The target is a DUF1273 domain-containing protein from an Oscillospiraceae bacterium.

Target sequence: MNKKVCSFTGHRIIENPYEVKEKLKKVLKELIEDGYSEFYNGGAIGFDFLSAITVIELKKEYDIKLNLILPCKNQDIKWNNYNKKIYRYIIDNCDSLEYISEEYNNFCMHQRNRALCERCDLLVAYLKRNYGGTYYTVEYAKKTGKRLINIT

Starting binder: VEEFIDAFDELSDEQKPLMPLVFIVMEQVRQLRSESDGDDDSAAELEREERRAERRARRVLRQ

In silico complex, binder last:
Amino acid sequence: MNKKVCSFTGHRIIENPYEVKEKLKKVLKELIEDGYSEFYNGGAIGFDFLSAITVIELKKEYDIKLNLILPCKNQDIKWNNYNKKIYRYIIDNCDSLEYISEEYNNFCMHQRNRALCERCDLLVAYLKRNYGGTYYTVEYAKKTGKRLINIT
Amino acid sequence: VEEFIDAFDELSDEQKPLMPLVFIVMEQVRQLRSESDGDDDSAAELEREERRAERRARRVLRQ
């Protein structure tokens, strides 16, 4: 692999979001200096939003790309106005965009999470619990030999 | 709340990156407060976080 690829996963609620943001930014700068240039994001509320905006910020200083793998085209249909605005901002500033499916179905979130793990060399996570979708995604990454950094 | 959303599209390219973090915090606080069942320490901490986020948003809008 000539390019190093990083994906994100994390919980929807971030206990100390300003502190987590600063820790994440430092980690991403170190990864960029180590040759990571492609960053994959799932477009979910929470850590996905936080990590996406951090990559967008860093794109001003570094030649890196934000790539989105979204579960479906109407993921945001029932979100409130803050989340819709953030989502639009992230989409408008990404370098590539793909959808798992046209419309929501019972499998698209899981398939999106699997794709994030499969595309990357390293997974950056915000994991606080040993259950749930983020936990499952991290365990899948470990089982498939991906590097892991957990932002704590 | 709606005032910050409406103002976002008019922000400069330098100012726009500052608001999404504030929006993330505001929305998270609103959700946690609506789910709170009377924990006074949690409510006070959430109010402080909300006021901090509002001050930051107003600073961005006045630039």

All structures and binding effects here are model predictions, and experiments might show something different.

## Position 2

Glu2, in the binder's opening loop, has no lasting contact with the target. What does p.Glu2Ser do?

Predicted affinity rises, and this variant becomes the template. Ser2 hydrogen-bonds to target Tyr82, probably because the short serine suits that spot better than a long, mobile glutamate.

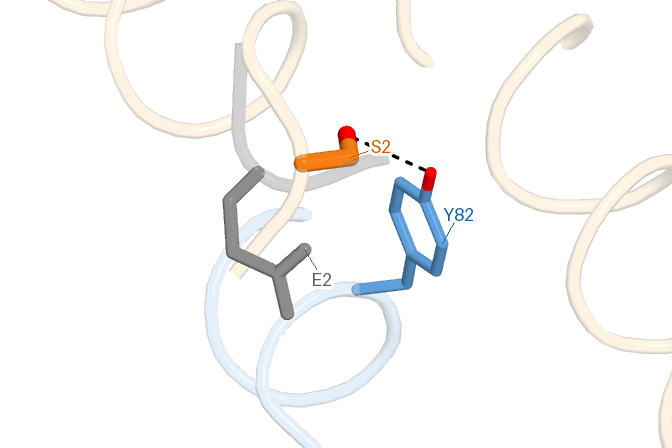
The p.Glu2Ser substitution beside target Tyr82, with the old side chain gray, the new one orange and target residues blue. Here and below, any dashes link polar atoms that lie close in one sampled model; a bond that most other predictions lack is treated as absent in the text.

## Positions 28, 31, 49 and 52

In helix 2, binder Gln28 rests on target Ile13 and Ile14 and hydrogen-bonds to the latter's backbone, while Gln31 grazes target Ile13. Binder Glu49 and Arg52, in helix 3, make no steady contact. How do p.Gln28Arg, p.Gln31Ser, p.Glu49Arg and p.Arg52Ala fare together?

The calculation strongly disfavors them and finds no reliable binding arrangement. Disrupting Gln28's hydrogen bond is a plausible cause, though any of the four could contribute.

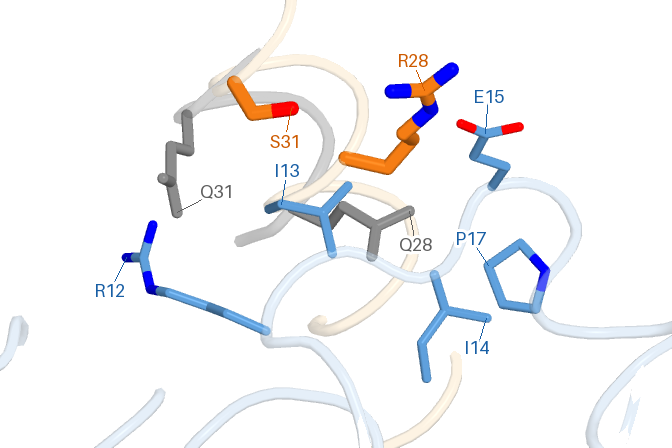
The p.Gln28Arg and p.Gln31Ser substitutions near target Arg12, Ile13 and Ile14.

## Position 30

Arg30, in binder helix 2, has no steady target partner in this template. What follows from reversing its charge with p.Arg30Glu?

Predicted affinity falls sharply, and the binder's placement becomes uncertain. The contacts do not explain this, though extra negative charge might unsettle an already acidic binder.

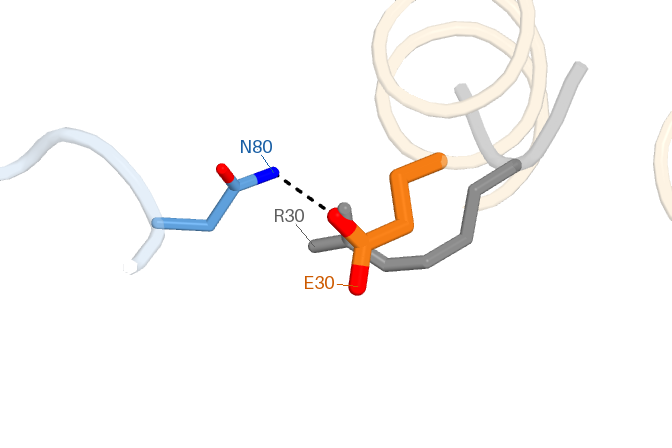
The p.Arg30Glu substitution near target Asn80.

## Leucine at 53

Ala53, in binder helix 3, just brushes target Tyr18. What is the effect of p.Ala53Leu?

The predicted effect is negative, with no dependable model of the complex. There may be too little room for leucine.

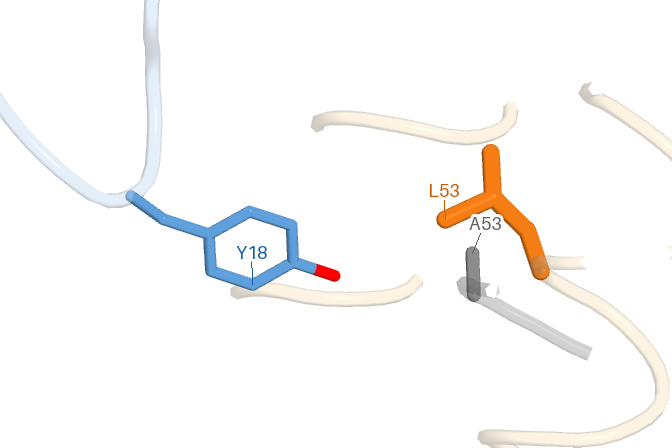
The p.Ala53Leu substitution beside target Tyr18.

## Tyrosine at 53

How does p.Ala53Tyr, which puts an aromatic ring at that same light contact with target Tyr18, compare with the template?

It is heavily disfavored by the calculation, again without a trustworthy arrangement. Leucine does worse than alanine and tyrosine worse still, suggesting a size limit.

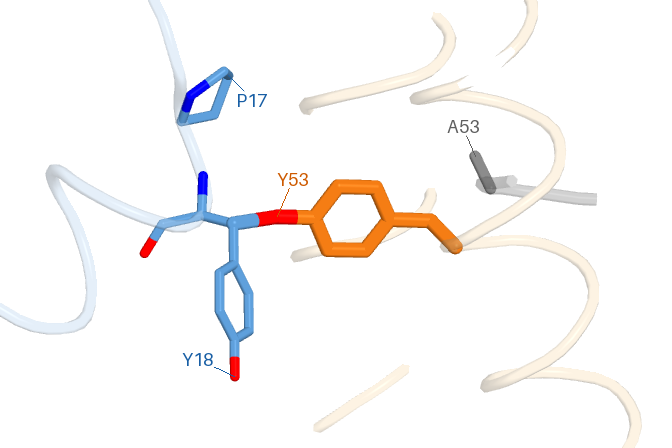
The p.Ala53Tyr substitution near target Pro17 and Tyr18.

## Positions 8 and 16

Binder Phe8, in helix 1, lies against target Lys85 and Tyr89, and binder Lys16, in helix 2, also leans on that tyrosine. What happens with p.Phe8Tyr and p.Lys16Trp?

Predicted affinity drops steeply, leaving no clear binding position. The added hydroxyl or the bulky indole could crowd target Tyr89, but their effects cannot be separated.

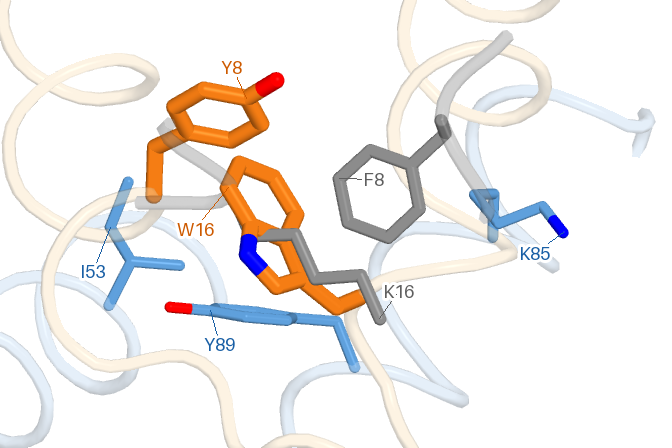
The p.Phe8Tyr and p.Lys16Trp substitutions laid onto the template's pose, near target Ile53, Lys85 and Tyr89.

## Positions 2, 23, 24 and 53

Binder Ser2 hydrogen-bonds to target Tyr82, and Ala53 grazes target Tyr18. In helix 2, Phe23 nestles against target Tyr82, Lys85 and Ile86, and Ile24 against target Phe49. What comes of p.Ser2Ala, p.Phe23Leu, p.Ile24Leu and p.Ala53Ser?

The predicted effect is strongly negative, and the complex is poorly defined. Alanine lacks serine's hydroxyl, and the leucines reshape central hydrophobic contacts, so several losses may add up.

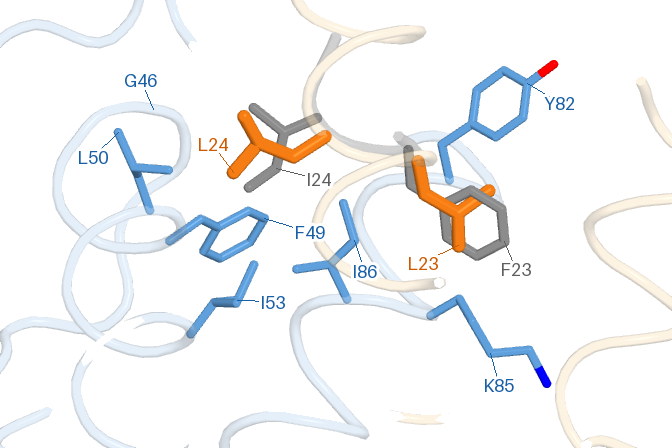
The p.Phe23Leu and p.Ile24Leu substitutions near target Phe49, Ile53, Tyr82 and Ile86.

## Position 32

Leu32, in binder helix 2, meets target Ile13 in the starting design but has no steady contact in this template. How does p.Leu32Phe fare?

The calculation disfavors it by a wide margin and cannot place the binder reliably. A rigid ring may fit poorly here, though the contacts offer no clear explanation.

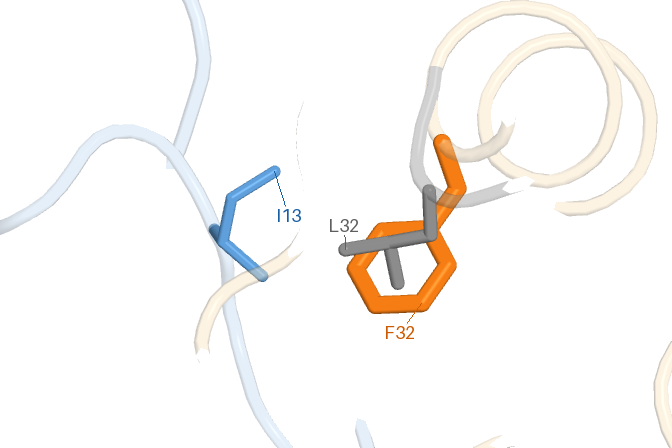
The p.Leu32Phe substitution laid onto the template's pose, beside target Ile13.

## Positions 26 and 27

In binder helix 2, Met26 touches target Tyr82, while Glu27 lies against target Asn80 and Tyr82 and hydrogen-bonds to the asparagine. What do p.Met26Leu and p.Glu27Gly do?

Predicted affinity rises greatly, and both enter the template. Leu26 keeps the Tyr82 contact, and Gly27 hydrogen-bonds to target Asn80 through its backbone. Binder Phe4, Phe8 and Leu21 gain contacts with target Tyr82, Ile86 and Lys21, respectively. Glycine usually destabilizes a helix, but here it may allow a closer approach; leucine's share of the gain is unknown.

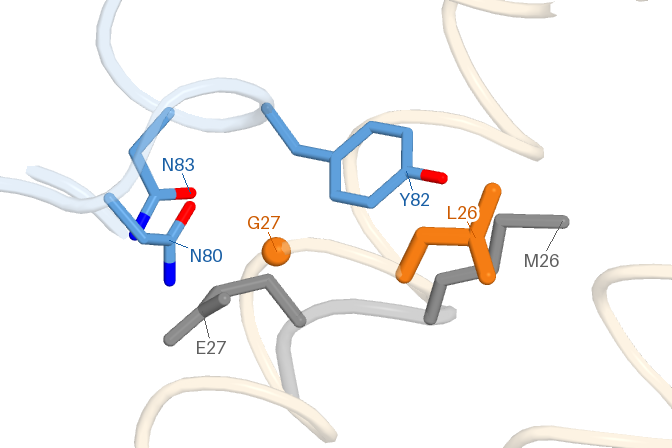
The p.Met26Leu and p.Glu27Gly substitutions near target Asn80, Tyr82 and Asn83.

## Positions 1, 17, 31 and 36

Binder loop residues Val1 and Ser36 have no steady partners in this template. In helix 2, Pro17 skims target Glu57, and Gln31 skims target Ile45, Asn80 and Asn83. What is the result of p.Val1Gln, p.Pro17Asn, p.Gln31Met and p.Ser36Asn?

The calculation favors the set, and all four are carried forward. Asn17 hydrogen-bonds to target Lys60, Met31 settles against target Arg12 and Ile45, and Gln1 and Asn36 stay unengaged. Binder Glu35 gains a salt bridge to target Arg12, while Phe4 loses target Tyr82 and Gln28 stops packing against target Ile14. The new polar links and methionine's flexible, nonpolar chain plausibly outweigh those losses, though no substitution is isolated.

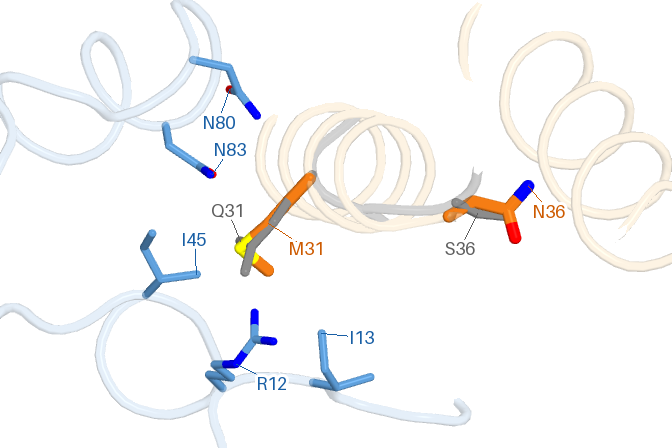
The p.Gln31Met and p.Ser36Asn substitutions, with target Arg12, Ile13 and Ile45.

## Positions 3 and 16

Binder Glu3, in helix 1, holds no target contact, and Lys16 now only grazes target Tyr89. How do p.Glu3Pro and p.Lys16Gln perform?

Predicted affinity falls a long way, despite new contacts. Pro3 meets target Lys85, Arg88 and Tyr89, Phe4 meets target Ile86 and Tyr89, Asn17 meets target Glu57, and Gln16 hydrogen-bonds to target Lys60. However, binder Ser2 loses its bond to target Tyr82, and Ile5 leaves target Asn81 and Tyr82. Proline may redirect the start of helix 1, trading useful contacts for poorer ones.

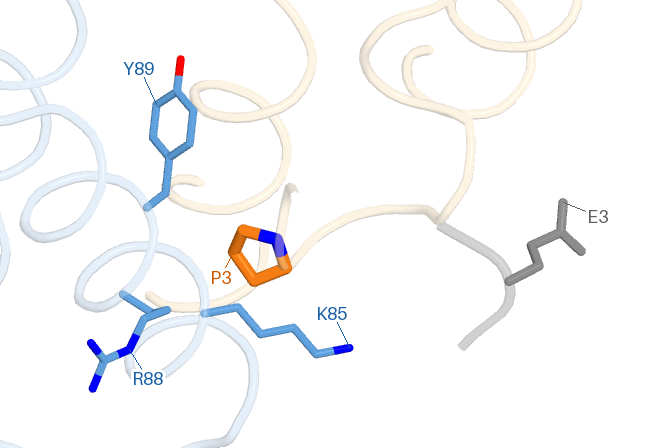
The p.Glu3Pro substitution near target Lys85, Arg88 and Tyr89, with the old binder laid onto the new pose.

## Position 49

Glu49, in binder helix 3, does not engage the target. Does p.Glu49Thr matter?

Predicted affinity is essentially unchanged, and the template stays. Thr49 finds no partner either, as expected away from the interface.

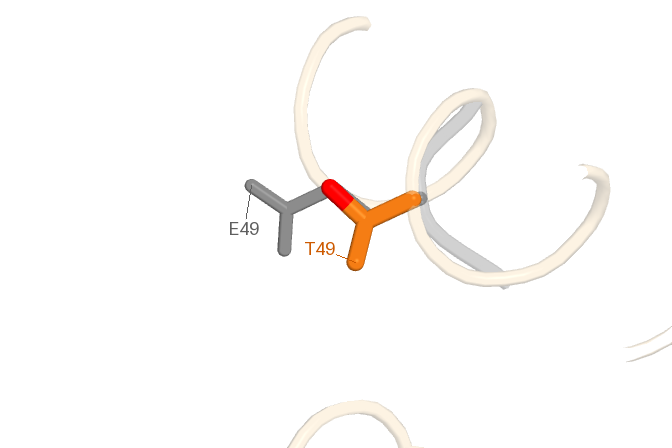
The p.Glu49Thr substitution, with no target residue close enough to draw.

## Positions 16 and 22

In binder helix 2, Lys16 lightly touches target Tyr89, and Val22 target Tyr18. What changes with p.Lys16Gln and p.Val22Ile?

The predicted effect is neutral, so neither is kept. Gln16 brushes target Lys60 and Tyr89, and Ile22 still brushes target Tyr18. Such glancing contacts probably contribute little.

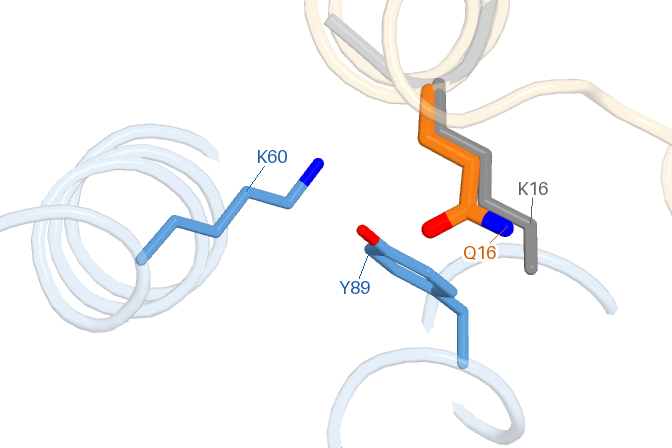
The p.Lys16Gln substitution near target Lys60 and Tyr89.

## Positions 16 and 18

Binder Leu18, also in helix 2, has no steady target contact, while Lys16 skims target Tyr89. What if p.Lys16Gln is paired with p.Leu18Lys?

This variant is strongly disfavored by the calculation. Neither new residue engages the target, although binder Gln28 regains packing with target Ile14 and Val60 reaches target Tyr18. These contacts do not explain the decline; perhaps Leu18 supports the binder's own fold.

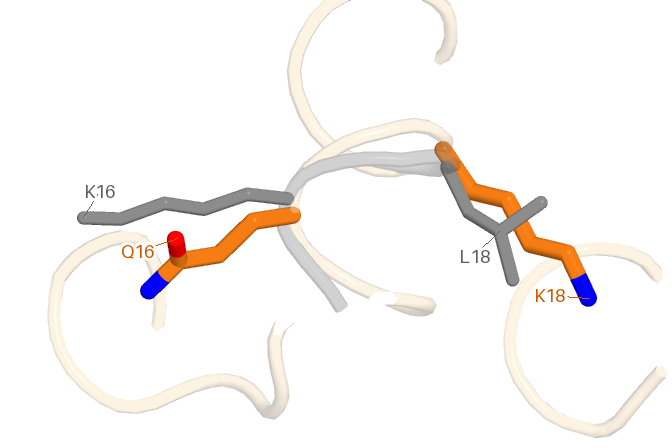
The p.Lys16Gln and p.Leu18Lys substitutions, with no target residue close enough to draw.

## Position 24

Binder Ile24 now sits against target Phe49, Ile53 and Ile86. What does p.Ile24Glu do?

Predicted affinity plunges, and no convincing complex emerges. Burying a carboxylate among nonpolar side chains is costly, which is the likely reason.

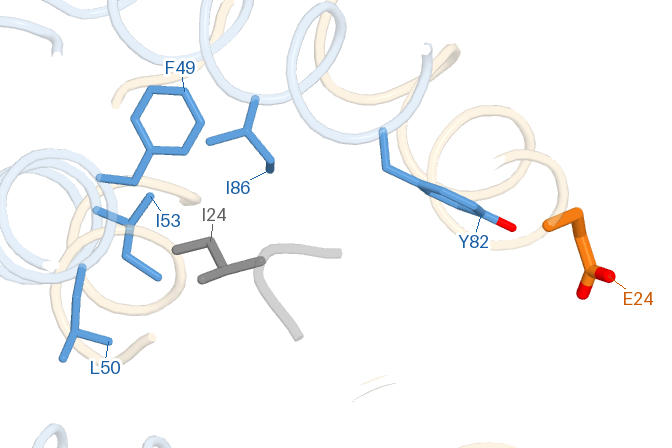
The p.Ile24Glu substitution laid onto the template's pose, near target Phe49, Ile53 and Ile86.

## Positions 23, 26, 27 and 30

Binder Phe23, Leu26 and Arg30 all now touch target Tyr82, with Phe23 also reaching target Lys85 and Ile86. Gly27's backbone bonds to target Asn80. How do p.Phe23His, p.Leu26Asn, p.Gly27Pro and p.Arg30Lys fare?

The calculation weighs heavily against them and yields no reliable placement. Histidine and asparagine make a hydrophobic face more polar, and proline can kink a helix; either effect could be responsible.

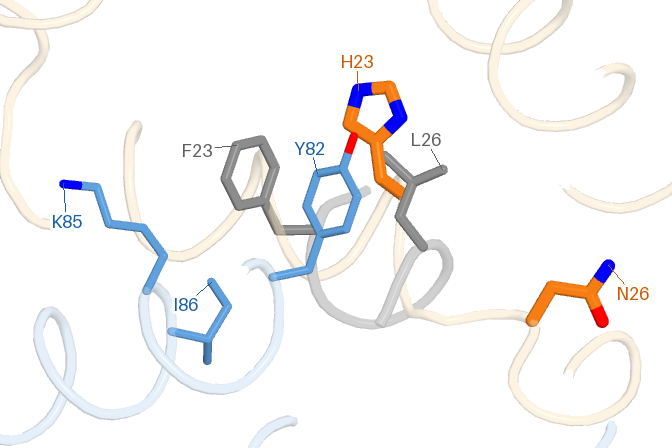
The p.Phe23His and p.Leu26Asn substitutions laid onto the template's pose, near target Tyr82, Lys85 and Ile86.

## Positions 17, 25, 28 and 32

Along binder helix 2, Asn17 hydrogen-bonds to target Lys60, and Val25 rests on target Pro17 and Tyr18. Gln28 and Leu32 both now touch target Ile13, and Gln28 bonds to the backbone of target Ile14. What follows from p.Asn17Met, p.Val25Leu, p.Gln28Ala and p.Leu32Lys?

The predicted effect is large and negative, with the binding position unresolved. Two hydrogen-bonding side chains disappear and two nonpolar contacts are altered, so the cause may be shared.

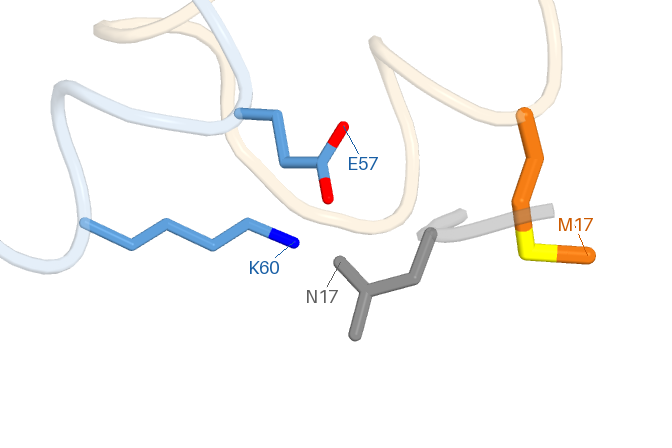
The p.Asn17Met substitution laid onto the template's pose, near target Glu57 and Lys60.

## Position 16

What does p.Lys16Gln do alone, at the binder's glancing contact with target Tyr89?

Predicted affinity holds about level, and the template is retained. Gln16 only skims target Lys60 and Tyr89. This suggests that the earlier declines involving it stem mainly from p.Glu3Pro and p.Leu18Lys.

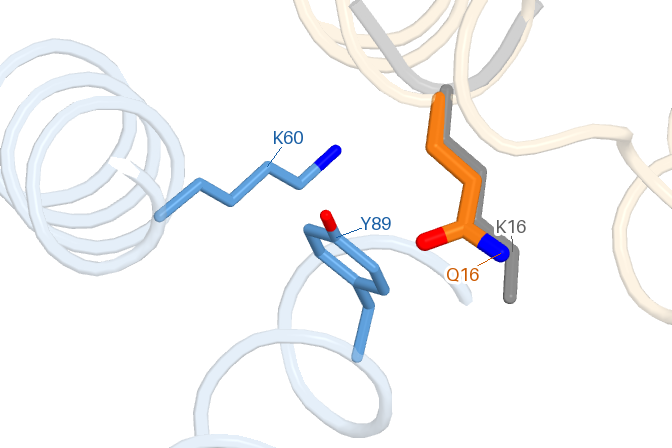
The p.Lys16Gln substitution beside target Lys60 and Tyr89.

## What the predictions favor

The best design carries p.Val1Gln, p.Glu2Ser, p.Pro17Asn, p.Met26Leu, p.Glu27Gly, p.Gln31Met and p.Ser36Asn. The calculation strongly favors it over the start and models its interface with confidence.

Final binder: QSEFIDAFDELSDEQKNLMPLVFIVLGQVRMLRSENDGDDDSAAELEREERRAERRARRVLRQ

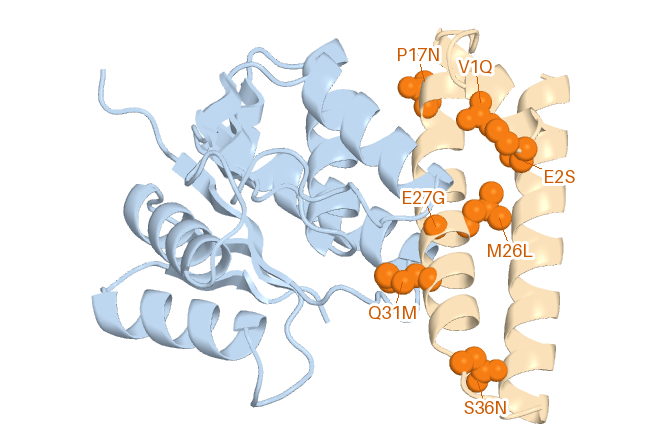
The whole final complex, with the target pale blue, the binder pale orange and side chains that differ from the start as orange spheres.

The predictions favor a nonpolar center on binder helix 2: Ile24 against target Phe49, Ile53 and Ile86, with Phe23 and Leu26 against target Tyr82. Binder Pro20, Leu21 and Val25 extend this face toward target Tyr89 and Tyr18, while Ile5 and Phe8 of helix 1 flank it. Further along, tiny Gly27 sits by target Asn80, and Met31 and Leu32 cover target Ile45 and Ile13.

Around this center, the modelled interface uses hydrogen bonds from binder Ser2, Asn17 and Gln28 to target Tyr82, Lys60 and the Ile14 backbone. Binder Asp9 and Glu35 form salt bridges with target Lys85 and Arg12. Of the gains, only that from Ser2 is isolated.

The calculation disfavors glutamate at binder positions 24 and 30, bulk at 53, phenylalanine at 32, and probably proline at 3 and lysine at 18. Glutamine at 16 and threonine at 49 are tolerated but bring no predicted benefit.